Shaping a nanobody against a metal-binding protein

The site on this metal-binding protein posed a problem of mixed chemistry. Hydrophobic side chains and exposed loop backbone lay beside a helix bearing both positive and negative charges, so a binder had to cover a greasy surface while satisfying the polar groups around it.

Target sequence: MSKLPHIKKPCRDCPFRKDTLKGWLGEERMTEILAADSFVCHKKTYMQCAGHMLINDAANGFVRLAGRLGIELDLSGKEHVFESRDACIAHHKH

Starting nanobody (VHH): QVQLVESGGGVVQPGRSLRLSCAASGFTFSNYYVGWYRQAPGKQRELVARINSSGSTTNYADSVKGRFTISRDNSKNTMYLQMNSLKPEDTAVYYCAADGDYRPSYWDFYWGQGTQVTVSS

In silico complex, binder last:
């Protein structure tokens, strides 16, 4: 019960994954998503998205909350997400 | 229950036009980005066009720029794709799709069932 409500690795159809459709969500939408303080899982809306936490790291408010509370997030699958916000946005642009 | 229903597909000769429609229900259409995607046999689905919730910003695949126009009518919960100067390589199943723009921290994504467009002599 010392867990926070989050997914631990990026879902198959997560927009932050490198293997998503090019141009899927567009530059404007992806910029909005990445600028958000946090992001919920599209499959389990009570749960925080692992992909957003992995790509944004400390810019994600849920990551900062876990750090303040001393709670381990146990995130995995970082190799599947874009290494930068700019790379992710560029992929969704075209 | 969310529904996206495409219509307007068919068989046409190269150089002709078609207009696709996507009727939406079961969600607040005006809060969603919507778009058209297509899938040719043996290929992955690809973006054709997207339009933001107000209709003020559009994006197009390079292969359709200048030929296709996406639009929406939020009062009718409907999105359109005007396809001009059709080519055989435009042959595909065309899918309507929507993703939530309710707030940046929330995201849903829905696919329609698809409508066949065939461009051949």
């Amino acid at each position: 019960m010392s867990k926070l409500p989050h997914i631990k690795k990026p879902c198959r159809d997560c927009p932050f994954r490198k293997d998503t459709l090019k141009g899927w969500l567009g530059e404007e939408r992806m910029t909005e998503i990445l600028a958000a303080d946090s992001f919920v899982c599209h499959k389990k809306t009570y749960m925080q998205c692992a992909g957003h936490m992995l790509i944004n790291d400390a810019a994600n408010g849920f990551v900062r909350l876990a750090g303040r509370l001393g709670i381990e997030l146990d995130l995995s699958g970082k190799e599947h997400v874009f290494e930068s916000r700019d790379a992710c946005i560029a992929h969704h642009k075209h | 229950q969310v529904q996206l229903v495409e219509s307007g597909g068919g068989v046409v000769q190269p150089g002709r036009s078609l207009r696709l429609s996507c009727a939406a229900s079961g969600f607040t259409f005006s809060n969603y980005y919507v778009g058209w995607y297509r899938q040719a046999p043996g290929k992955q689905r690809e973006l054709v066009a997207r339009i933001n919730s107000s209709g003020s910003t559009t994006n197009y695949a390079d292969s359709v720029k200048g030929r296709f126009t996406i639009s929406r009518d939020n009062s009718k919960n409907t999105m359109y794709l005007q396809m001009n100067s059709l080519k055989p390589e435009d042959t595909a199943v065309y899918y309507c799709a929507a993703d939530g723009d309710y707030r940046p921290s929330y995201w849903d994504f829905y696919w329609g069932q698809g409508t066949q467009v065939t461009v051949s002599s």

The structures were all modelled, and every effect on binding is a prediction drawn from them. Numbering runs sequentially along each chain and follows no antibody scheme.

In the starting design, the binder's Trp107 and Phe109, both in CDR3, lay against target Trp24 and Leu25. Framework Tyr37 and CDR2 Arg50 hydrogen-bonded to the backbone of that target loop, while CDR1 faced the charged helix. Each round mutated the parent, meaning the best design so far.

Round 1 put tyrosine in place of Asn52, a CDR2 residue that grazed target Glu28. Checked in silico, it looked like a downgrade. The variant could not be placed confidently on the target, so no contacts explained the loss.

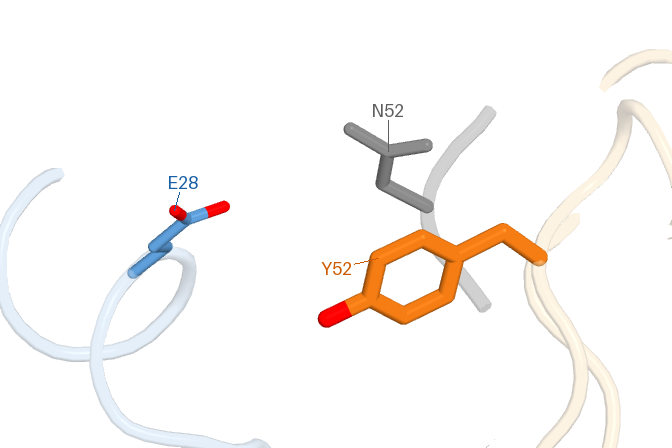
Tyrosine in place of Asn52 near target Glu28, with the old side chain gray, the new one orange and target residues blue. Here and below, any dashes link polar atoms that lie close in one sampled model; a bond that most other predictions lack is treated as absent in the text.

Round 2 tried threonine in place of Asp99, which sat in CDR3 against target Leu25 and formed a salt bridge with target Arg29. The threonine form was predicted to grip the target less tightly. No reliable pose emerged, but a neutral side chain cannot keep the salt bridge, a likely cause.

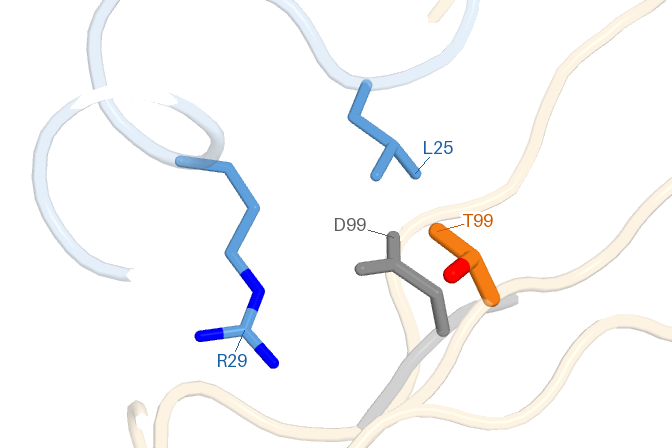
Threonine in place of Asp99, with target Leu25 and Arg29.

Round 3 introduced asparagine in place of Pro104, a CDR3 residue that brushed target Arg29, Glu32, Ile33, Ala36 and Phe39. The computed verdict was an improvement, and this became the parent. Asn104 made no lasting contact. Binder Tyr33 settled against target Glu32 but lost its hydrogen bond to Glu28, and binder Ser105 lost its backbone bond to target Val40. Removing proline's rigid ring may have let the loop sit more comfortably.

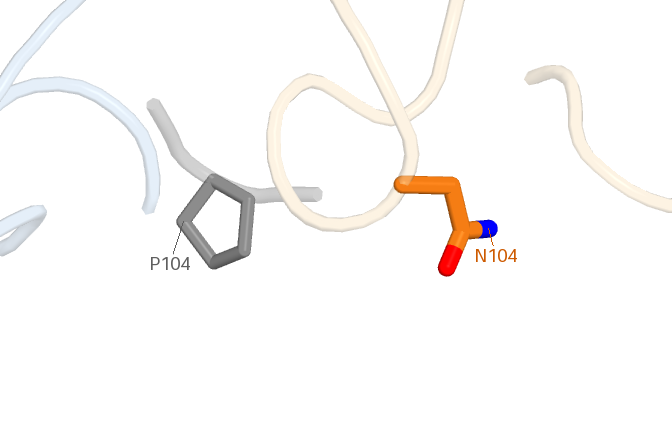
Asparagine in place of Pro104, with the old binder laid onto the new pose.

Round 4 put glutamate in place of Tyr33 in CDR1. The tyrosine rested on target Arg29 and Glu32 and hydrogen-bonded to the latter. Predicted binding deteriorated sharply against the parent, with no dependable pose. The new carboxylate was probably repelled by target Glu28 and Glu32.

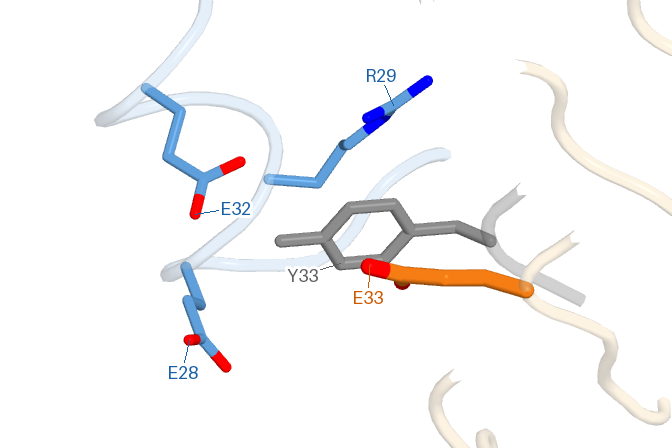
Glutamate in place of Tyr33, with target Glu28, Arg29 and Glu32.

Round 5 combined two CDR3 mutations: aspartate in place of Arg103, which had no consistent target contact, and arginine in place of Phe109, which lay on target Trp24 and Leu25. The pair hurt modelled binding badly and left the pose uncertain. Burying a charge against hydrophobic residues was a plausible cause, though the two effects could not be separated.

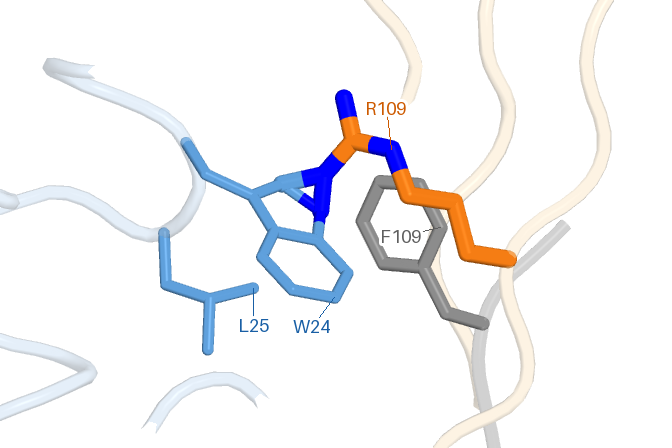
Arginine in place of Phe109, with target Trp24 and Leu25.

Round 6 tried serine in place of Tyr33, the ring resting on target Arg29 and Glu32. In silico, this looked like a major downgrade. No convincing complex formed; serine was probably too short to reach across the interface.

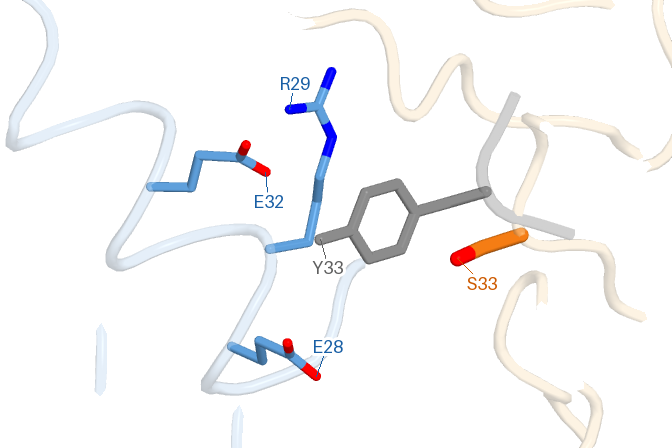
Serine in place of Tyr33, with target Glu28, Arg29 and Glu32.

Round 7 put isoleucine in place of Asp99, the partner of target Leu25 and Arg29. This form was predicted to hold the target far less tightly. Its placement was unresolved, but any hydrophobic contact with the leucine apparently could not make up for the salt bridge.

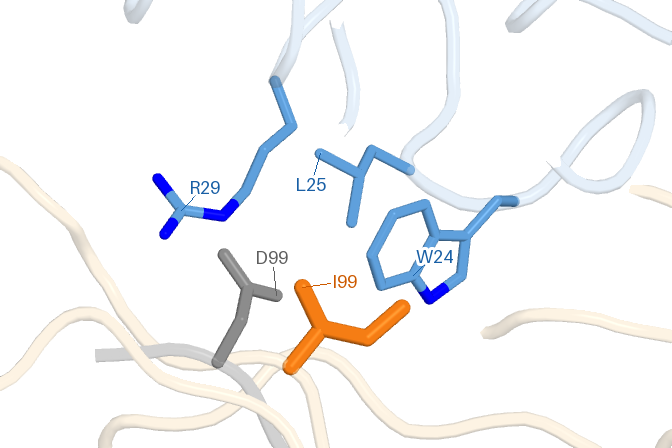
Isoleucine in place of Asp99, with target Trp24, Leu25 and Arg29.

Round 8 introduced glutamate in place of Tyr102. This CDR3 tyrosine lay across target Arg29, Glu32, Ile33, Ala36 and Phe39 and hydrogen-bonded to the Glu32 backbone. The prediction amounted to a setback, without a trustworthy pose. Glutamate likely suited this partly hydrophobic patch poorly and brought like charge near target Glu32.

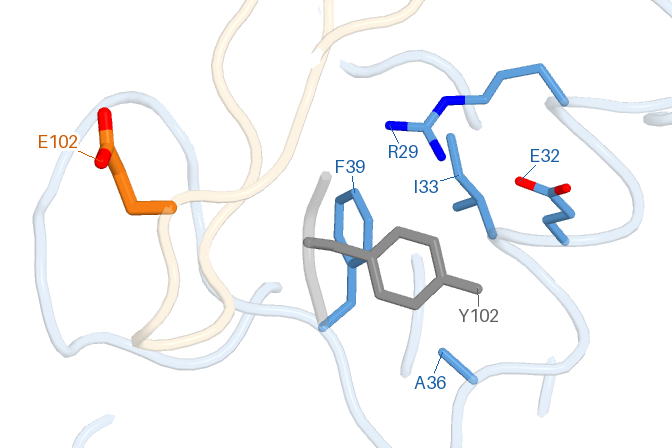
Glutamate in place of Tyr102, laid onto the parent's pose, with target Arg29, Glu32, Ile33, Ala36 and Phe39.

Round 9 tried isoleucine in place of Phe109, the ring against target Trp24 and Leu25. Computed binding fell far below the parent's. No firm pose was found, but the result suggested that hydrophobicity alone was insufficient and that the ring's size or flat face mattered.

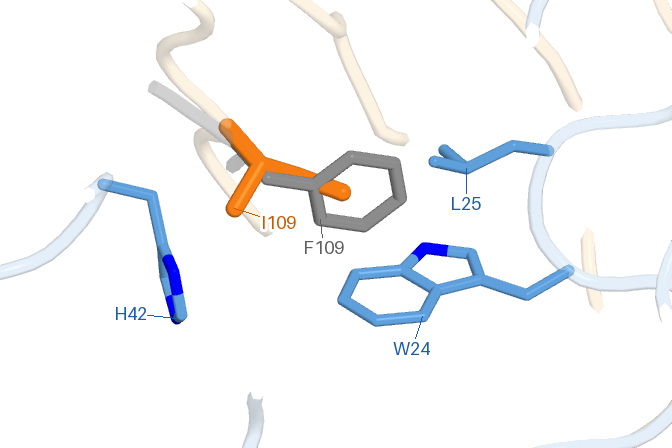
Isoleucine in place of Phe109, with target Trp24, Leu25 and His42.

Round 10 paired phenylalanine in place of Tyr33 with glutamate in place of Tyr102. Both tyrosines touched target Arg29 and hydrogen-bonded to Glu32. Together the mutations greatly harmed predicted binding, and the pose was unsettled. The glutamate alone had cost less, hinting that position 33 benefited from a hydrogen-bonding group, although phenylalanine was never tried by itself.

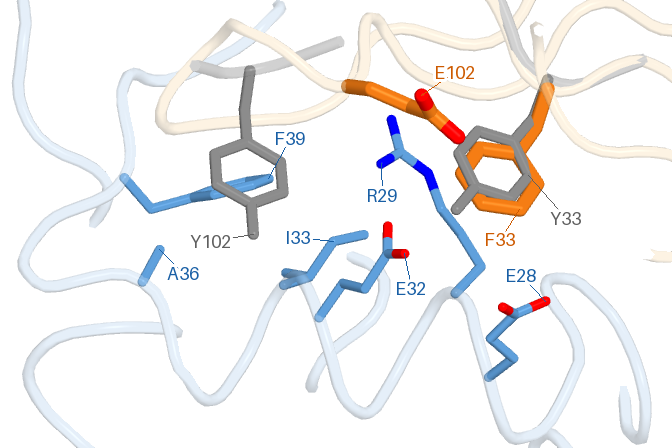
Phenylalanine in place of Tyr33 and glutamate in place of Tyr102, laid onto the parent's pose, with target residues including Arg29, Glu32 and Phe39.

Round 11 put methionine in place of Asn59, a CDR2 residue in glancing contact with target Glu28. By computation it looked like a wash, and the parent stayed. Met59 only skimmed target Gly26, while binder Arg50 came near the like charge of target Arg29 and binder Tyr33 lost its packing on target Glu32. Position 59 seemed too peripheral to contribute much.

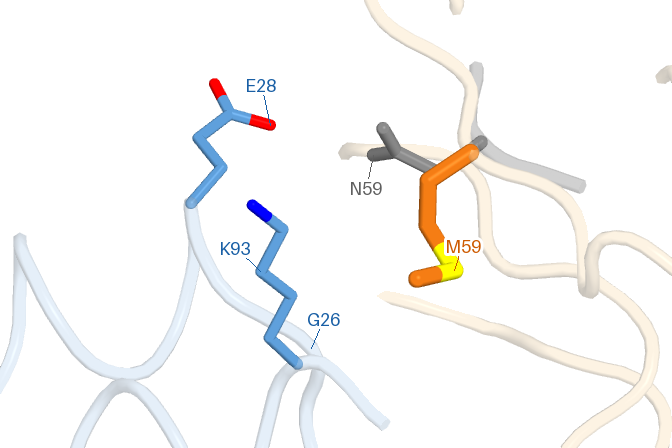
Methionine in place of Asn59, with target Gly26, Glu28 and Lys93.

Round 12 tried aspartate in place of Gly100 in CDR3, whose backbone hydrogen-bonded to target Arg29. The aspartate form had a much weaker predicted grip and no reliable placement. Despite the nearby positive charge, a side chain here may have crowded the loop or disfavored a backbone shape open to glycine.

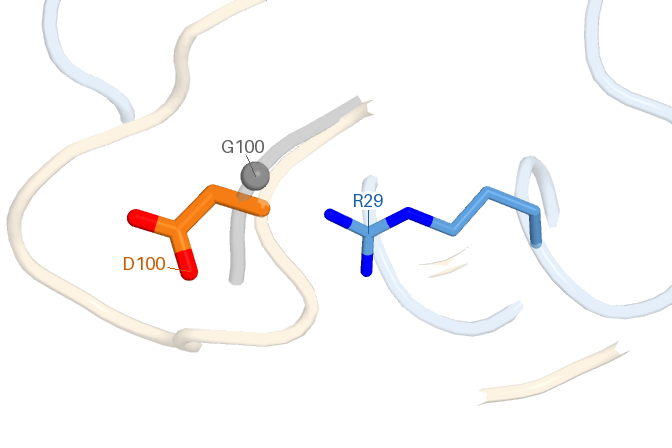
Aspartate in place of Gly100, with target Arg29.

Round 13 introduced aspartate in place of Tyr33, again removing the ring from target Arg29 and Glu32. The modelled result was a large setback, with the pose in doubt. Aspartate probably combined serine's short reach with glutamate's unwelcome charge.

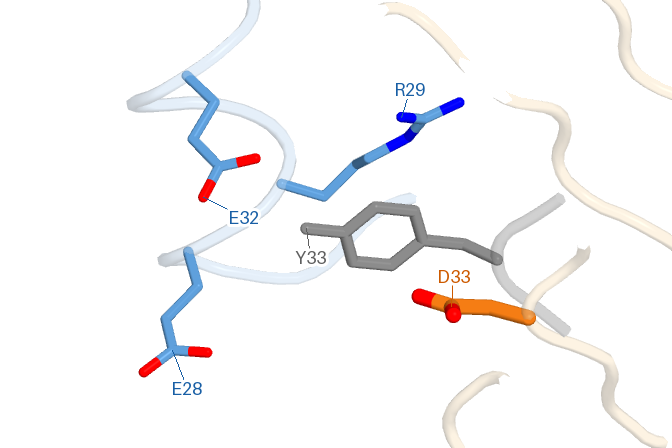
Aspartate in place of Tyr33, with target Glu28, Arg29 and Glu32.

Round 14 put methionine in place of Asp99, beside target Leu25 and Arg29. Predicted binding deteriorated steeply, and no clear pose emerged. Polar, branched and flexible neutral replacements had now all lost ground, pointing to the negative charge as the feature that mattered.

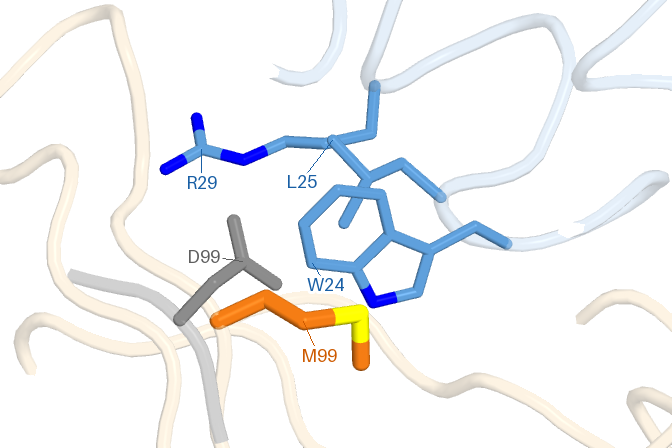
Methionine in place of Asp99, laid onto the parent's pose, with target Trp24, Leu25 and Arg29.

Round 15 combined serine in place of Asp101 with tyrosine in place of Asp108. These CDR3 aspartates only brushed target Arg29 and His42, respectively. The pair helped predicted binding, and both joined Asn104 in the new parent. Ser101 hydrogen-bonded to target Arg29, and Tyr108 packed against target His42. Binder Tyr33 regained its bond to target Glu28, while binder Ser105 bonded to target Ser38 and recovered its backbone bond with Val40. Firmer contacts along the loop likely explained the gain, though neither mutation could be credited alone.

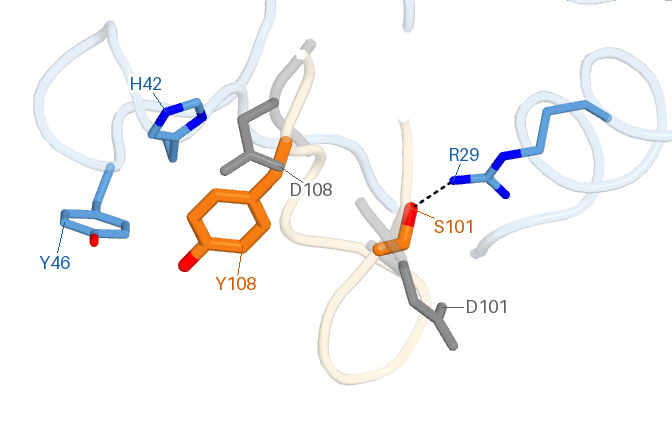
Serine in place of Asp101 and tyrosine in place of Asp108, with target Arg29, His42 and Tyr46.

Round 16 tried threonine in place of Tyr108, the ring now lying on target His42. Checked in silico, it looked like a severe downgrade. Thr108 found no stable partner. Binder Asp99 lost its packing on target Arg29, and binder Ser101 and Ser105 lost their hydrogen bonds to target Arg29 and Ser38, respectively. The ring seemed both to reach the histidine and to steady the rest of CDR3.

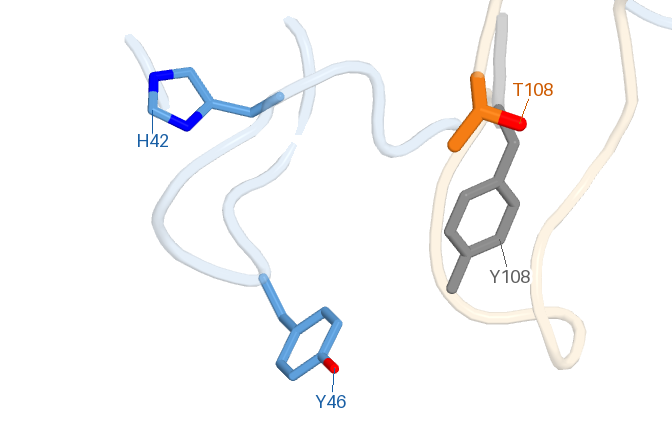
Threonine in place of Tyr108, with target His42 and Tyr46.

Round 17 put glutamine in place of Tyr33, which in this parent lay against target Glu28, Arg29 and Glu32 and hydrogen-bonded to both glutamates. The glutamine form was predicted to grip more tightly and was kept. Gln33 still rested on target Arg29 and now hydrogen-bonded to the backbone of target Leu25. Binder Arg50 traded its bond to that backbone for one to the backbone of target Gly23 and packed against Gly26, while binder Asp99 lost its packing on target Arg29. Glutamine, like tyrosine, is neutral and can donate a hydrogen bond at a distance, which probably set it apart from the other replacements.

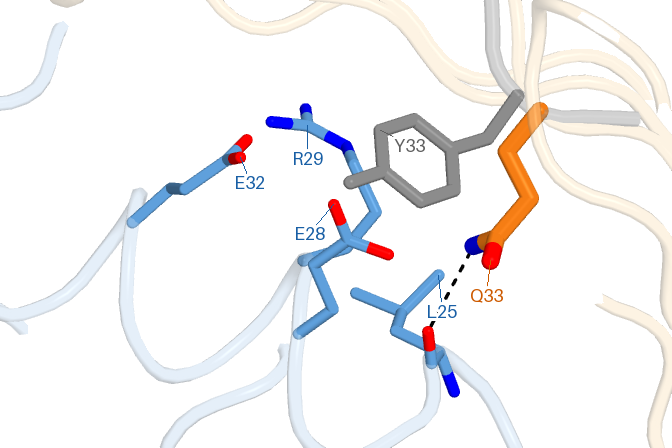
Glutamine in place of Tyr33, with target Leu25, Glu28, Arg29 and Glu32.

The best design overall came from round 17 and carried Gln33, Ser101, Asn104 and Tyr108. It was predicted to bind far better than the starting nanobody, with moderate confidence in the modelled interface.

Final sequence: QVQLVESGGGVVQPGRSLRLSCAASGFTFSNYQVGWYRQAPGKQRELVARINSSGSTTNYADSVKGRFTISRDNSKNTMYLQMNSLKPEDTAVYYCAADGSYRNSYWYFYWGQGTQVTVSS

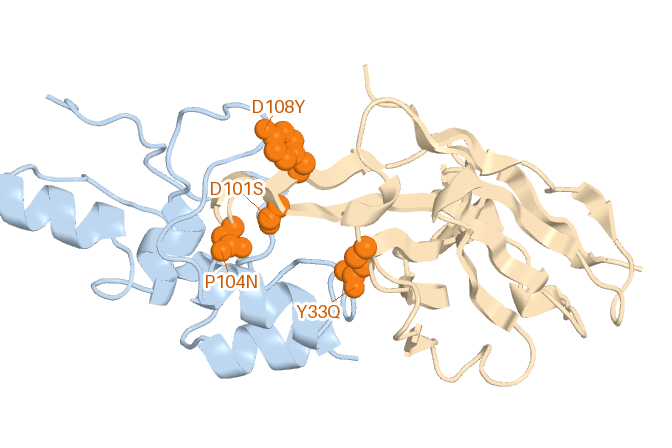
The final complex, with the target pale blue, the binder pale orange and the side chains that differ from the start as orange spheres.

Taken together, the predictions favored aromatic cover for target Trp24 and Leu25, supplied by binder Tyr37, Trp107 and Phe109, though only the last was tested by mutation. Binder Arg45, Leu47 and Arg50 also lined that target loop. Around target Arg29, they favored a salt bridge from binder Asp99, glycine at 100 and a long, neutral hydrogen-bond donor at 33, best of all glutamine. Further along CDR3, they preferred tyrosine to glutamate at 102, asparagine to proline at 104, and a tyrosine at 108 against target His42, accompanied by serine at 101. They argued against acidic or short side chains at 33, neutral ones at 99, added negative charge at 100 or 102, and giving up the rings at 108 and 109.